# Designing a minibinder against anaphase-promoting complex subunit 10

How can a small helical protein grip a surface where greasy and aromatic side chains lie among polar groups and charged loops? It has to cover the nonpolar parts while giving a partner to the polar atoms it shields from water. That is the problem posed by this site on anaphase-promoting complex subunit 10 from Macrostomum lignano.

Target sequence: MKLKAQPDYDTQRDEKEGRLRDVSDQAIWWLSSCKPGYGVQNLMSDSLATYWQSDGPQPHLVNIQFRRKTAVCSLCVYVDFKQDESYTPSKLAVKAGNHFQDLEEVESVELLEPSGWVVIDLRSGGRPRRAFILQLVVLANHQNGRDTHLRRIKVLSLAAGGGSGVGDSQQGGGASSLAIFDKIR

Starting binder, 71 residues with three helices: MKLSRKQELLEKYIKELAKEKPDEDKMDEYAEELYKQFEGEDDDEEVLEWIKDTFDNFFEMLKQGLIYPQQ

Backbone model:
């Protein structure tokens, strides 16, 4: 589908009014590539002057992995063709699933010289989509650019009162934690 | 929004691992501190399984050429 960026969109209004919550900090994020200093920290920063810059072949990926299955409403992405020109995405896809092997494309968008917030609706049948993993795929840039810029990403979920749900921790010794990391290497 | 401590520690671990000569003592420190970020959330077996699955997915994507070493 074709989406337009909304320069005046207030992504914080629904958050301030308590209807939506940015759950980006409940996930771990990993990028297909990035120029040093231009990584995930810039995607989560409220400074729209900074950006993630890819440094590798297309397609460029932003992987968002939640600890628990999470009900998501939308993925909001800030882009700025006026500043980024050939680094500006022109085609995006969003994949969702429970494991990287079962990711399915749930939305596809085309952008024409966007400047502002692109709001990608992830709801299914009007309800939040439940997923462990979201993957944003930058398939193409304007002007046949290779590398991409994204200046901010928000993952919006319905605001809900949640208890911590903290039970007794079964404190494993540090040795058991170190053993699993040794197997990973 | 600020990076979570979990995200910071994961990135430090992966960045060290991607070096030509990774410092294993630093990696162990990052891994130990990352594990501590889950204290009181879930039982230890669930936390360790999730961490293992996270790294398994990371290394599978590296093997498939879907992510690239960055330094």
């Amino acid at each position: 589908m074709k989406l337009k960026a909304q320069p005046d969109y207030d992504t914080q209004r629904d958050e301030k009014e308590g209807r939506l919550r940015d759950v980006s900090d409940q996930a771990i994020w990993w990028l297909s590539s990035c120029k040093p200093g231009y990584g995930v920290q810039n995607l989560m920063s409220d400074s729209l002057a900074t950006y993630w810059q890819s440094d590798g072949p297309q397609p460029h990926l932003v992987n968002i992995q939640f600890r628990r299955k999470t009900a998501v409403c939308s993925l909001c992405v800030y882009v700025d063709f006026k500043q980024d020109e050939s680094y500006t995405p022109s085609k995006l896809a969003v994949k969702a699933g429970n494991h990287f092997q079962d990711l399915e494309e749930v939305e596809s968008v085309e952008l024409l010289e966007p400047s502002g917030w692109v709001v990608i609706d992830l709801r299914s049948g009007g309800r939040p989509r439940r997923a462990f993993i979201l993957q944003l795929v930058v398939l193409a840039n304007h002007q046949n650019g290779r590398d991409t810029h994204l200046r901010r990403i928000k993952v919006l979920s319905l605001a809900a009162g949640g208890g911590s749900g903290v039970g007794d921790s079964q404190q494993g010794g540090g040795a058991s934690s170190l053993a699993i990391f040794d197997k990973i290497r | 929004m600020k990076l979570s401590r979990k995200q910071e520690l994961l990135e430090k671990y992966i960045k060290e691992l991607a070096k030509e000569k990774p410092d294993e003592d630093k990696m162990d420190e990052y891994a130990e501190e990352l594990y501590k970020q889950f204290e009181g959330e879930d039982d230890d077996e669930e936390v360790l399984e999730w961490i293992k699955d996270t790294f398994d997915n990371f290394f599978e994507m590296l093997k498939q050429g879907l992510i690239y070493p960055q330094q």

All structures and outcomes here are computed, and no experiment supports these judgments of interface quality. Each variant is built on the current lead, the best design so far, and compared with it.

## Ile67 to Val and Tyr68 to Lys

What happens when the binder's tail takes Ile67 to Val and Tyr68 to Lys together? The predicted effect is positive, and this variant becomes the current lead.

Ile67 rests on the target's Trp30, while the smaller Val only grazes Trp30, Leu31 and Ser32. Tyr68 lies against target Pro57 and makes a backbone hydrogen bond with Ser32, whereas Lys touches Ser33. These contacts do not explain the gain, and neither mutation can be credited alone.

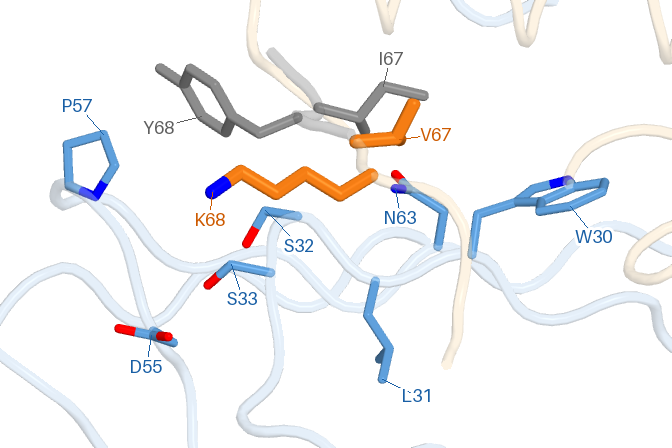
Ile67 to Val and Tyr68 to Lys near target Trp30, Ser32, Ser33 and Pro57, with old side chains gray, new ones orange and target residues blue. Here and below, any dashes link polar atoms that lie close in one sampled model; a bond that most other predictions lack is treated as absent in the text.

## Phe38 to Asp

How does Phe38 to Asp fare in helix 2? The predicted effect is strongly negative, so Phe stays.

The ring only brushes the target's Arg67, and an acid might seem a natural partner for that charge. Yet the variant has no reliable binding pose. Phe38 may help hold the binder's helices together, which a small charged residue would do poorly.

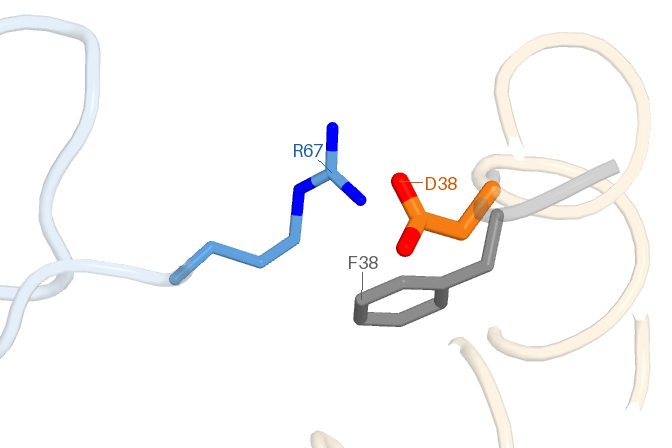
Phe38 to Asp beside target Arg67.

## Glu11 to Asn

Does Glu11 to Asn, in helix 1, make a difference? Its predicted effect is neutral, and the lead is unchanged.

Both side chains make only glancing contact with the target's Trp29. Some contacts shift elsewhere, but the charge at this position appears to contribute little.

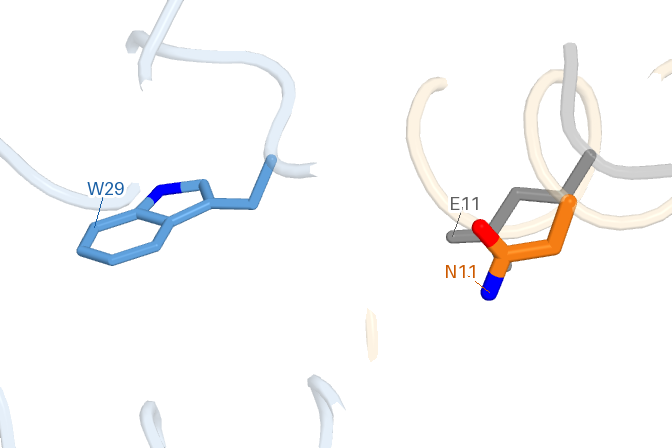
Glu11 to Asn next to target Trp29.

## Leu66 to Pro

What comes of Leu66 to Pro in the loop after helix 3? The predicted effect is large and negative, and the mutation is dropped.

Leu66 sits against the target's Leu61, a simple hydrophobic pairing. With Pro, the binder cannot be placed with confidence. Proline shortens the side chain, restricts the backbone and removes its amide hydrogen, any of which could unsettle the tail.

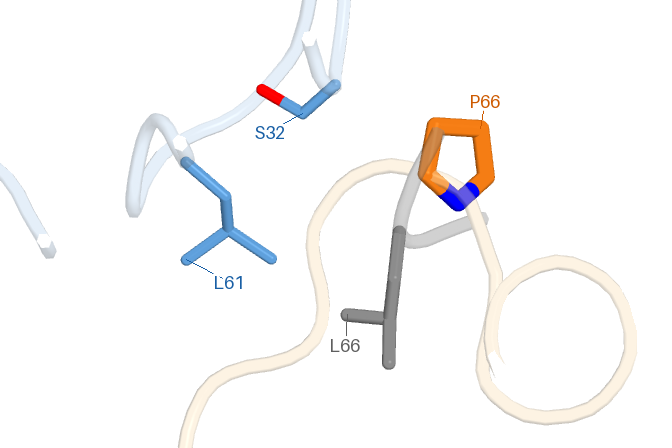
Leu66 to Pro near target Ser32 and Leu61.

## Gln7 to Met

And Gln7 to Met, in helix 1? Here the predicted effect is sharply negative, so the lead keeps Gln.

Gln7 lies against the target's Trp29 and hydrogen-bonds to its backbone. Met has a similar reach but no amide, and the variant yields no dependable pose. That hydrogen bond probably helps fix helix 1 against the target's strand.

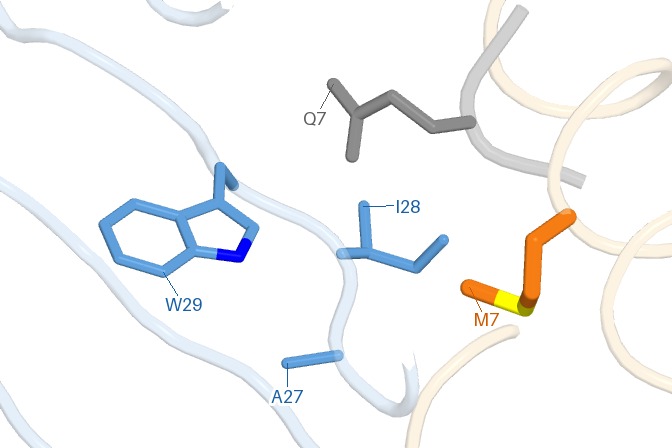
Gln7 to Met by target Ala27, Ile28 and Trp29, with the variant laid onto the earlier design's pose.

## Met61 to Gln

What does Met61 to Gln do in helix 3? It has a positive predicted effect and joins the current lead.

Met61 touches the target's Phe100. Gln keeps that contact, adds one with Trp30, and hydrogen-bonds to Trp30 and Asn63. An amide can both donate and accept hydrogen bonds, which likely suits this mixed aromatic and polar patch. The binder's Trp50 also gains a hydrogen bond to the backbone of target Phe66.

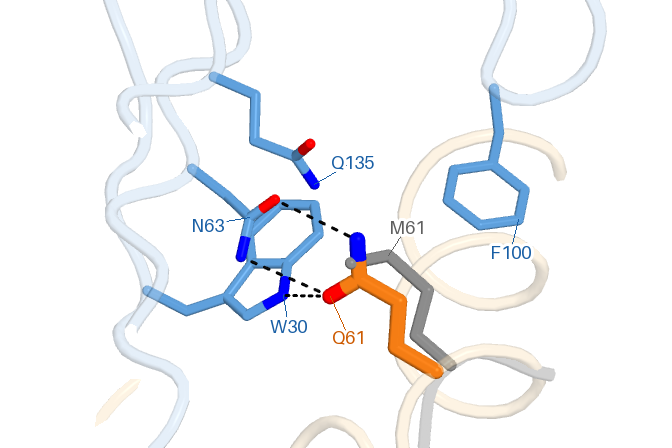
Met61 to Gln among target Trp30, Asn63, Phe100 and Gln135.

## Leu10 to Phe

How does helix 1 respond to Leu10 to Phe? The predicted effect is strongly positive, making this the current lead.

Leu and Phe both contact the target's Ile28 and Trp30, so the difference probably lies in fit: a broad, rigid ring can cover more of this hydrophobic surface. The binder's Thr54 also comes to rest on Ile28, while Gln61 loses touch with target Phe100.

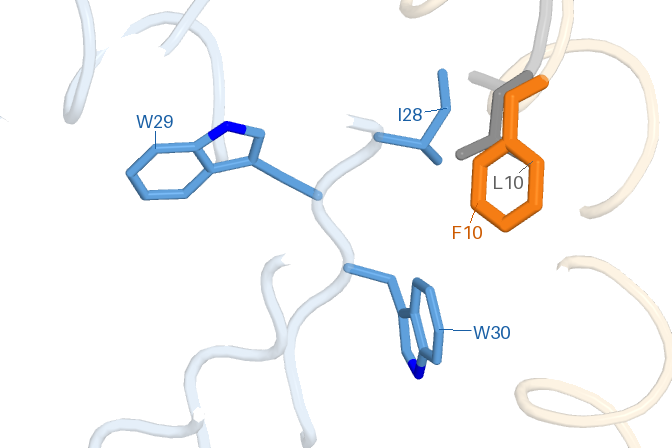
Leu10 to Phe against target Ile28, Trp29 and Trp30.

## Asp28 to Lys

What follows from reversing a charge in helix 2 with Asp28 to Lys? The predicted effect is neutral, and Asp remains.

Asp28 forms a salt bridge with the target's last residue, Arg185, whereas Lys finds no lasting partner. The bridge seems dispensable, perhaps because a chain end is mobile and exposed to water.

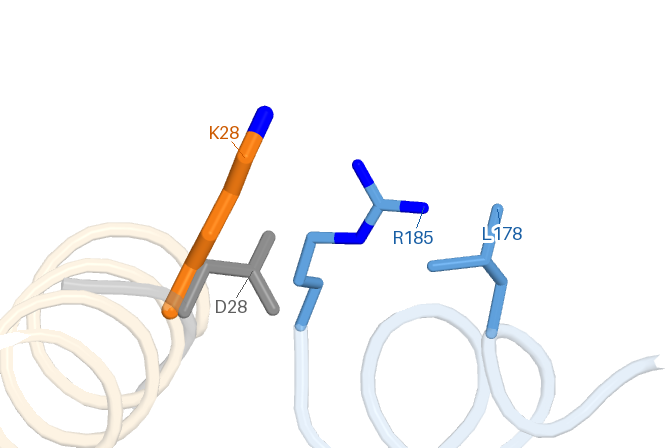
Asp28 to Lys near target Leu178 and Arg185.

## Asp44 to Asn

Does removing a charge from helix 3 with Asp44 to Asn matter? The predicted effect is negligible, leaving the lead as it is.

Asp44 skims the target's glycine-rich loop from Gly172 to Ala175, and Asn makes no persistent contact. That loop offers almost no side chains to grip, so there is probably little to lose.

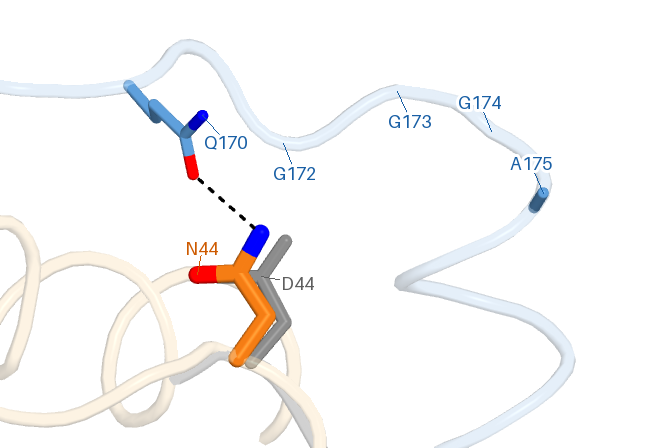
Asp44 to Asn beside target Gln170 and the loop from Gly172 to Ala175.

## Glu24 to Asp

What about shortening an acid in helix 2, Glu24 to Asp? This is neutral in predicted effect and is not carried forward.

Glu24 reaches the target's Arg185 through a hydrogen bond involving the backbone. Asp instead lies against that arginine and forms a salt bridge. Gaining a bridge to Arg185 appears to count for as little as losing one.

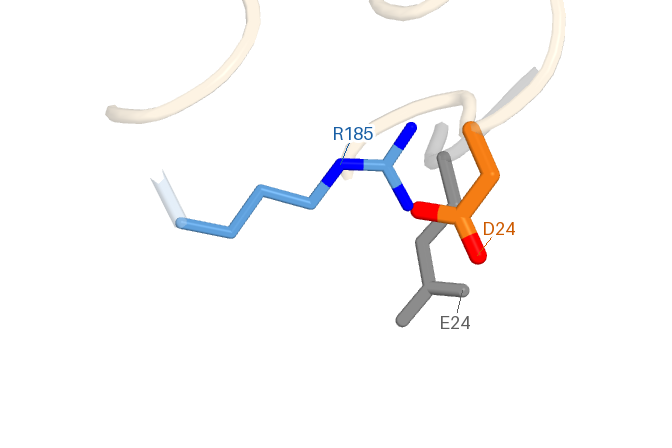
Glu24 to Asp with target Arg185.

## Gln61 to Lys

How does Gln61 to Lys turn out in helix 3? The predicted effect is negative, and Gln is retained.

Lys lies along the target's Trp30 and Phe100 but loses the hydrogen bonds to Trp30 and Asn63. It cannot accept a hydrogen bond, and its charge may be costly to shelter here. Polarity alone does not seem to be enough.

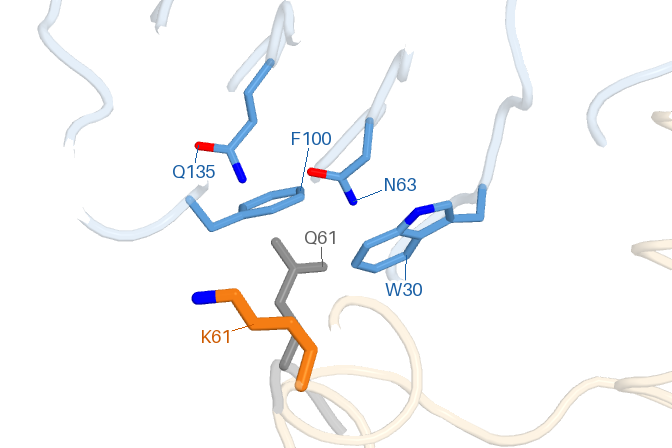
Gln61 to Lys among target Trp30, Asn63, Phe100 and Gln135.

## Phe10 to Met

What is the result of Phe10 to Met in helix 1? A large negative effect is predicted, so Phe stays.

Met keeps the contact with target Ile28 but loses Trp30, and the pose shifts. The binder's Leu3 leaves target Val40 and Met44, while its Ile14 and Thr54 move onto Trp30. Since both Leu and Phe reach Ile28 and Trp30, spanning the pair looks important, and a slim, flexible chain may be unable to hold that arrangement.

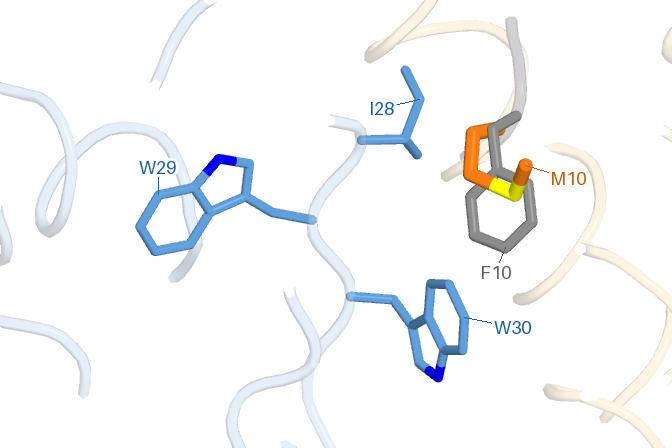
Phe10 to Met by target Ile28, Trp29 and Trp30.

## Glu32 to Ile and Gln61 to Leu

What if Glu32 to Ile in helix 2 is paired with Gln61 to Leu in helix 3? Together their predicted effect is strongly negative, and neither is kept.

Position 32 trades the target's Ser177 for Phe181. Leu61 contacts target Trp30 and Phe100 but cannot hydrogen-bond to Trp30 or Asn63. That loss fits the results with Met and Lys at this position, although Ile32 may share the blame.

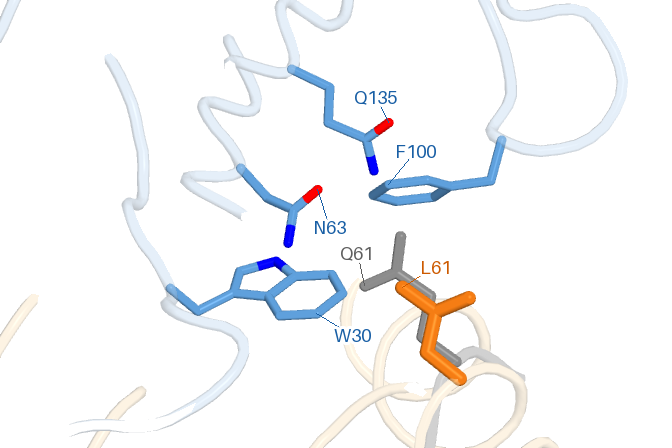
Gln61 to Leu among target Trp30, Asn63, Phe100 and Gln135.

## Gln7 to Met and Asp44 to Asn

How do Gln7 to Met and Asp44 to Asn behave in combination? The predicted effect is heavily negative, and the lead stands.

No trustworthy pose emerges. In the lead, Gln7 touches target Trp29 and Val40 and bonds to the Trp29 backbone, while Asp44 merely skims the glycine-rich loop. Asn44 alone is neutral and Met7 alone is very damaging in an earlier lead, so Met7 is the likely cause.

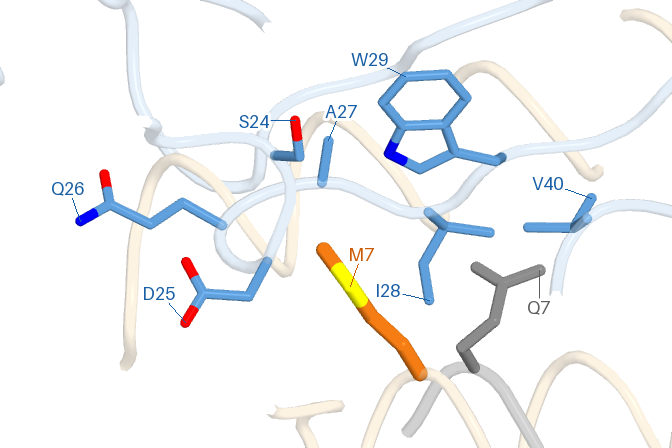
Gln7 to Met near target Ile28, Trp29 and Val40, with the variant laid onto the earlier design's pose.

## Leu3 to Phe and Asp42 to Tyr

What do aromatic rings in the binder's loops do, with Leu3 to Phe and Asp42 to Tyr? Their joint predicted effect is negative, so both are set aside.

Leu3 nestles against target Val40, Gln41 and Met44, whereas Phe holds no stable contact, perhaps because it is too bulky. Tyr42 touches target Arg67 but gives up Asp's salt bridges to Arg67 and Arg68. The binder's Thr54 also loses its hydrogen bond to target Gln65. Either mutation could be responsible.

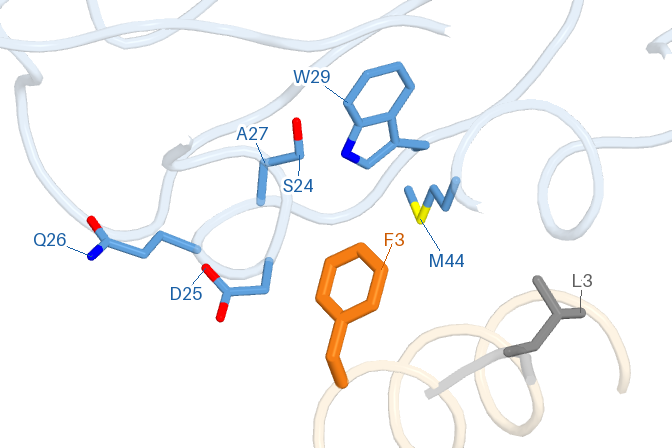
Leu3 to Phe near target Asp25, Trp29 and Met44, with the old binder laid onto the new pose.

## Asp28 to Glu and Asp44 to Lys

Where do Asp28 to Glu in helix 2 and Asp44 to Lys in helix 3 leave the design? The predicted effect is neutral, and the lead is unchanged.

Glu28 rests on the target's Phe181 in place of the salt bridge to Arg185, and Lys44 has no regular partner. Target Arg67 swaps its salt bridge from the binder's Asp42 to Glu41. As with the single mutations, positions 28 and 44 appear tolerant.

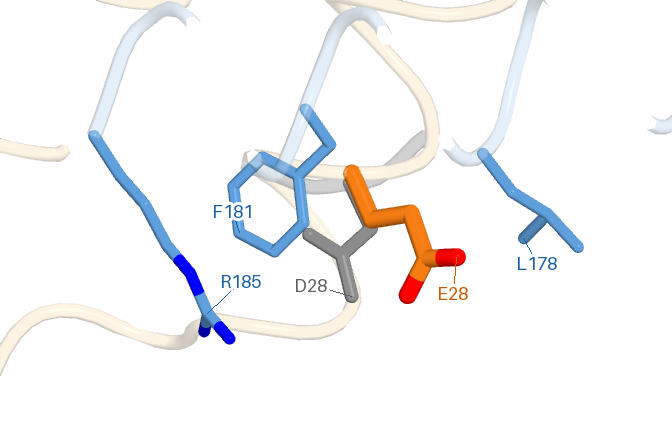
Asp28 to Glu near target Leu178, Phe181 and Arg185.

## What does this target want from a binder?

The best design overall carries Leu10 to Phe, Met61 to Gln, Ile67 to Val and Tyr68 to Lys. Its modelled interface is confident, and its predicted improvement over the start is large.

Final sequence: MKLSRKQELFEKYIKELAKEKPDEDKMDEYAEELYKQFEGEDDDEEVLEWIKDTFDNFFEQLKQGLVKPQQ

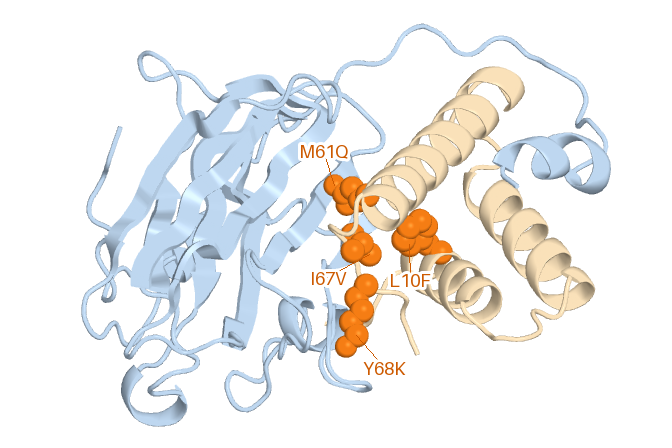
The final complex, with the target pale blue, the binder pale orange and the side chains that differ from the start as orange spheres.

The predictions favor a binder centred on the target's strand from Ile28 to Trp30. Binder position 10 does best with an aromatic ring spanning Ile28 and Trp30. On either side they favor neutral amides: Gln7 for the Trp29 backbone, and Gln61 for Trp30 and Asn63. Helix 3 completes the modelled grip with Trp50 and Thr54 on target Ile28 and Gln65, and Phe58 on Trp30, though these binder positions are not varied.

In the tail, Val67 and Lys68 are favored as a pair, and in the final model Lys68 forms a salt bridge with target Asp55. The predictions also support keeping the hydrophobic Phe38 and Leu66 and, less certainly, Leu3 and an acid at position 42 facing target Arg67 and Arg68.

They argue against Met at 7 or 10, Lys and probably Leu at 61, Asp at 38 and Pro at 66. The mutations tried at binder positions 11, 24, 28 and 44 make little predicted difference, suggesting that a well-fitted ring and well-placed amides matter more here than charge pairs with the end of the target's chain.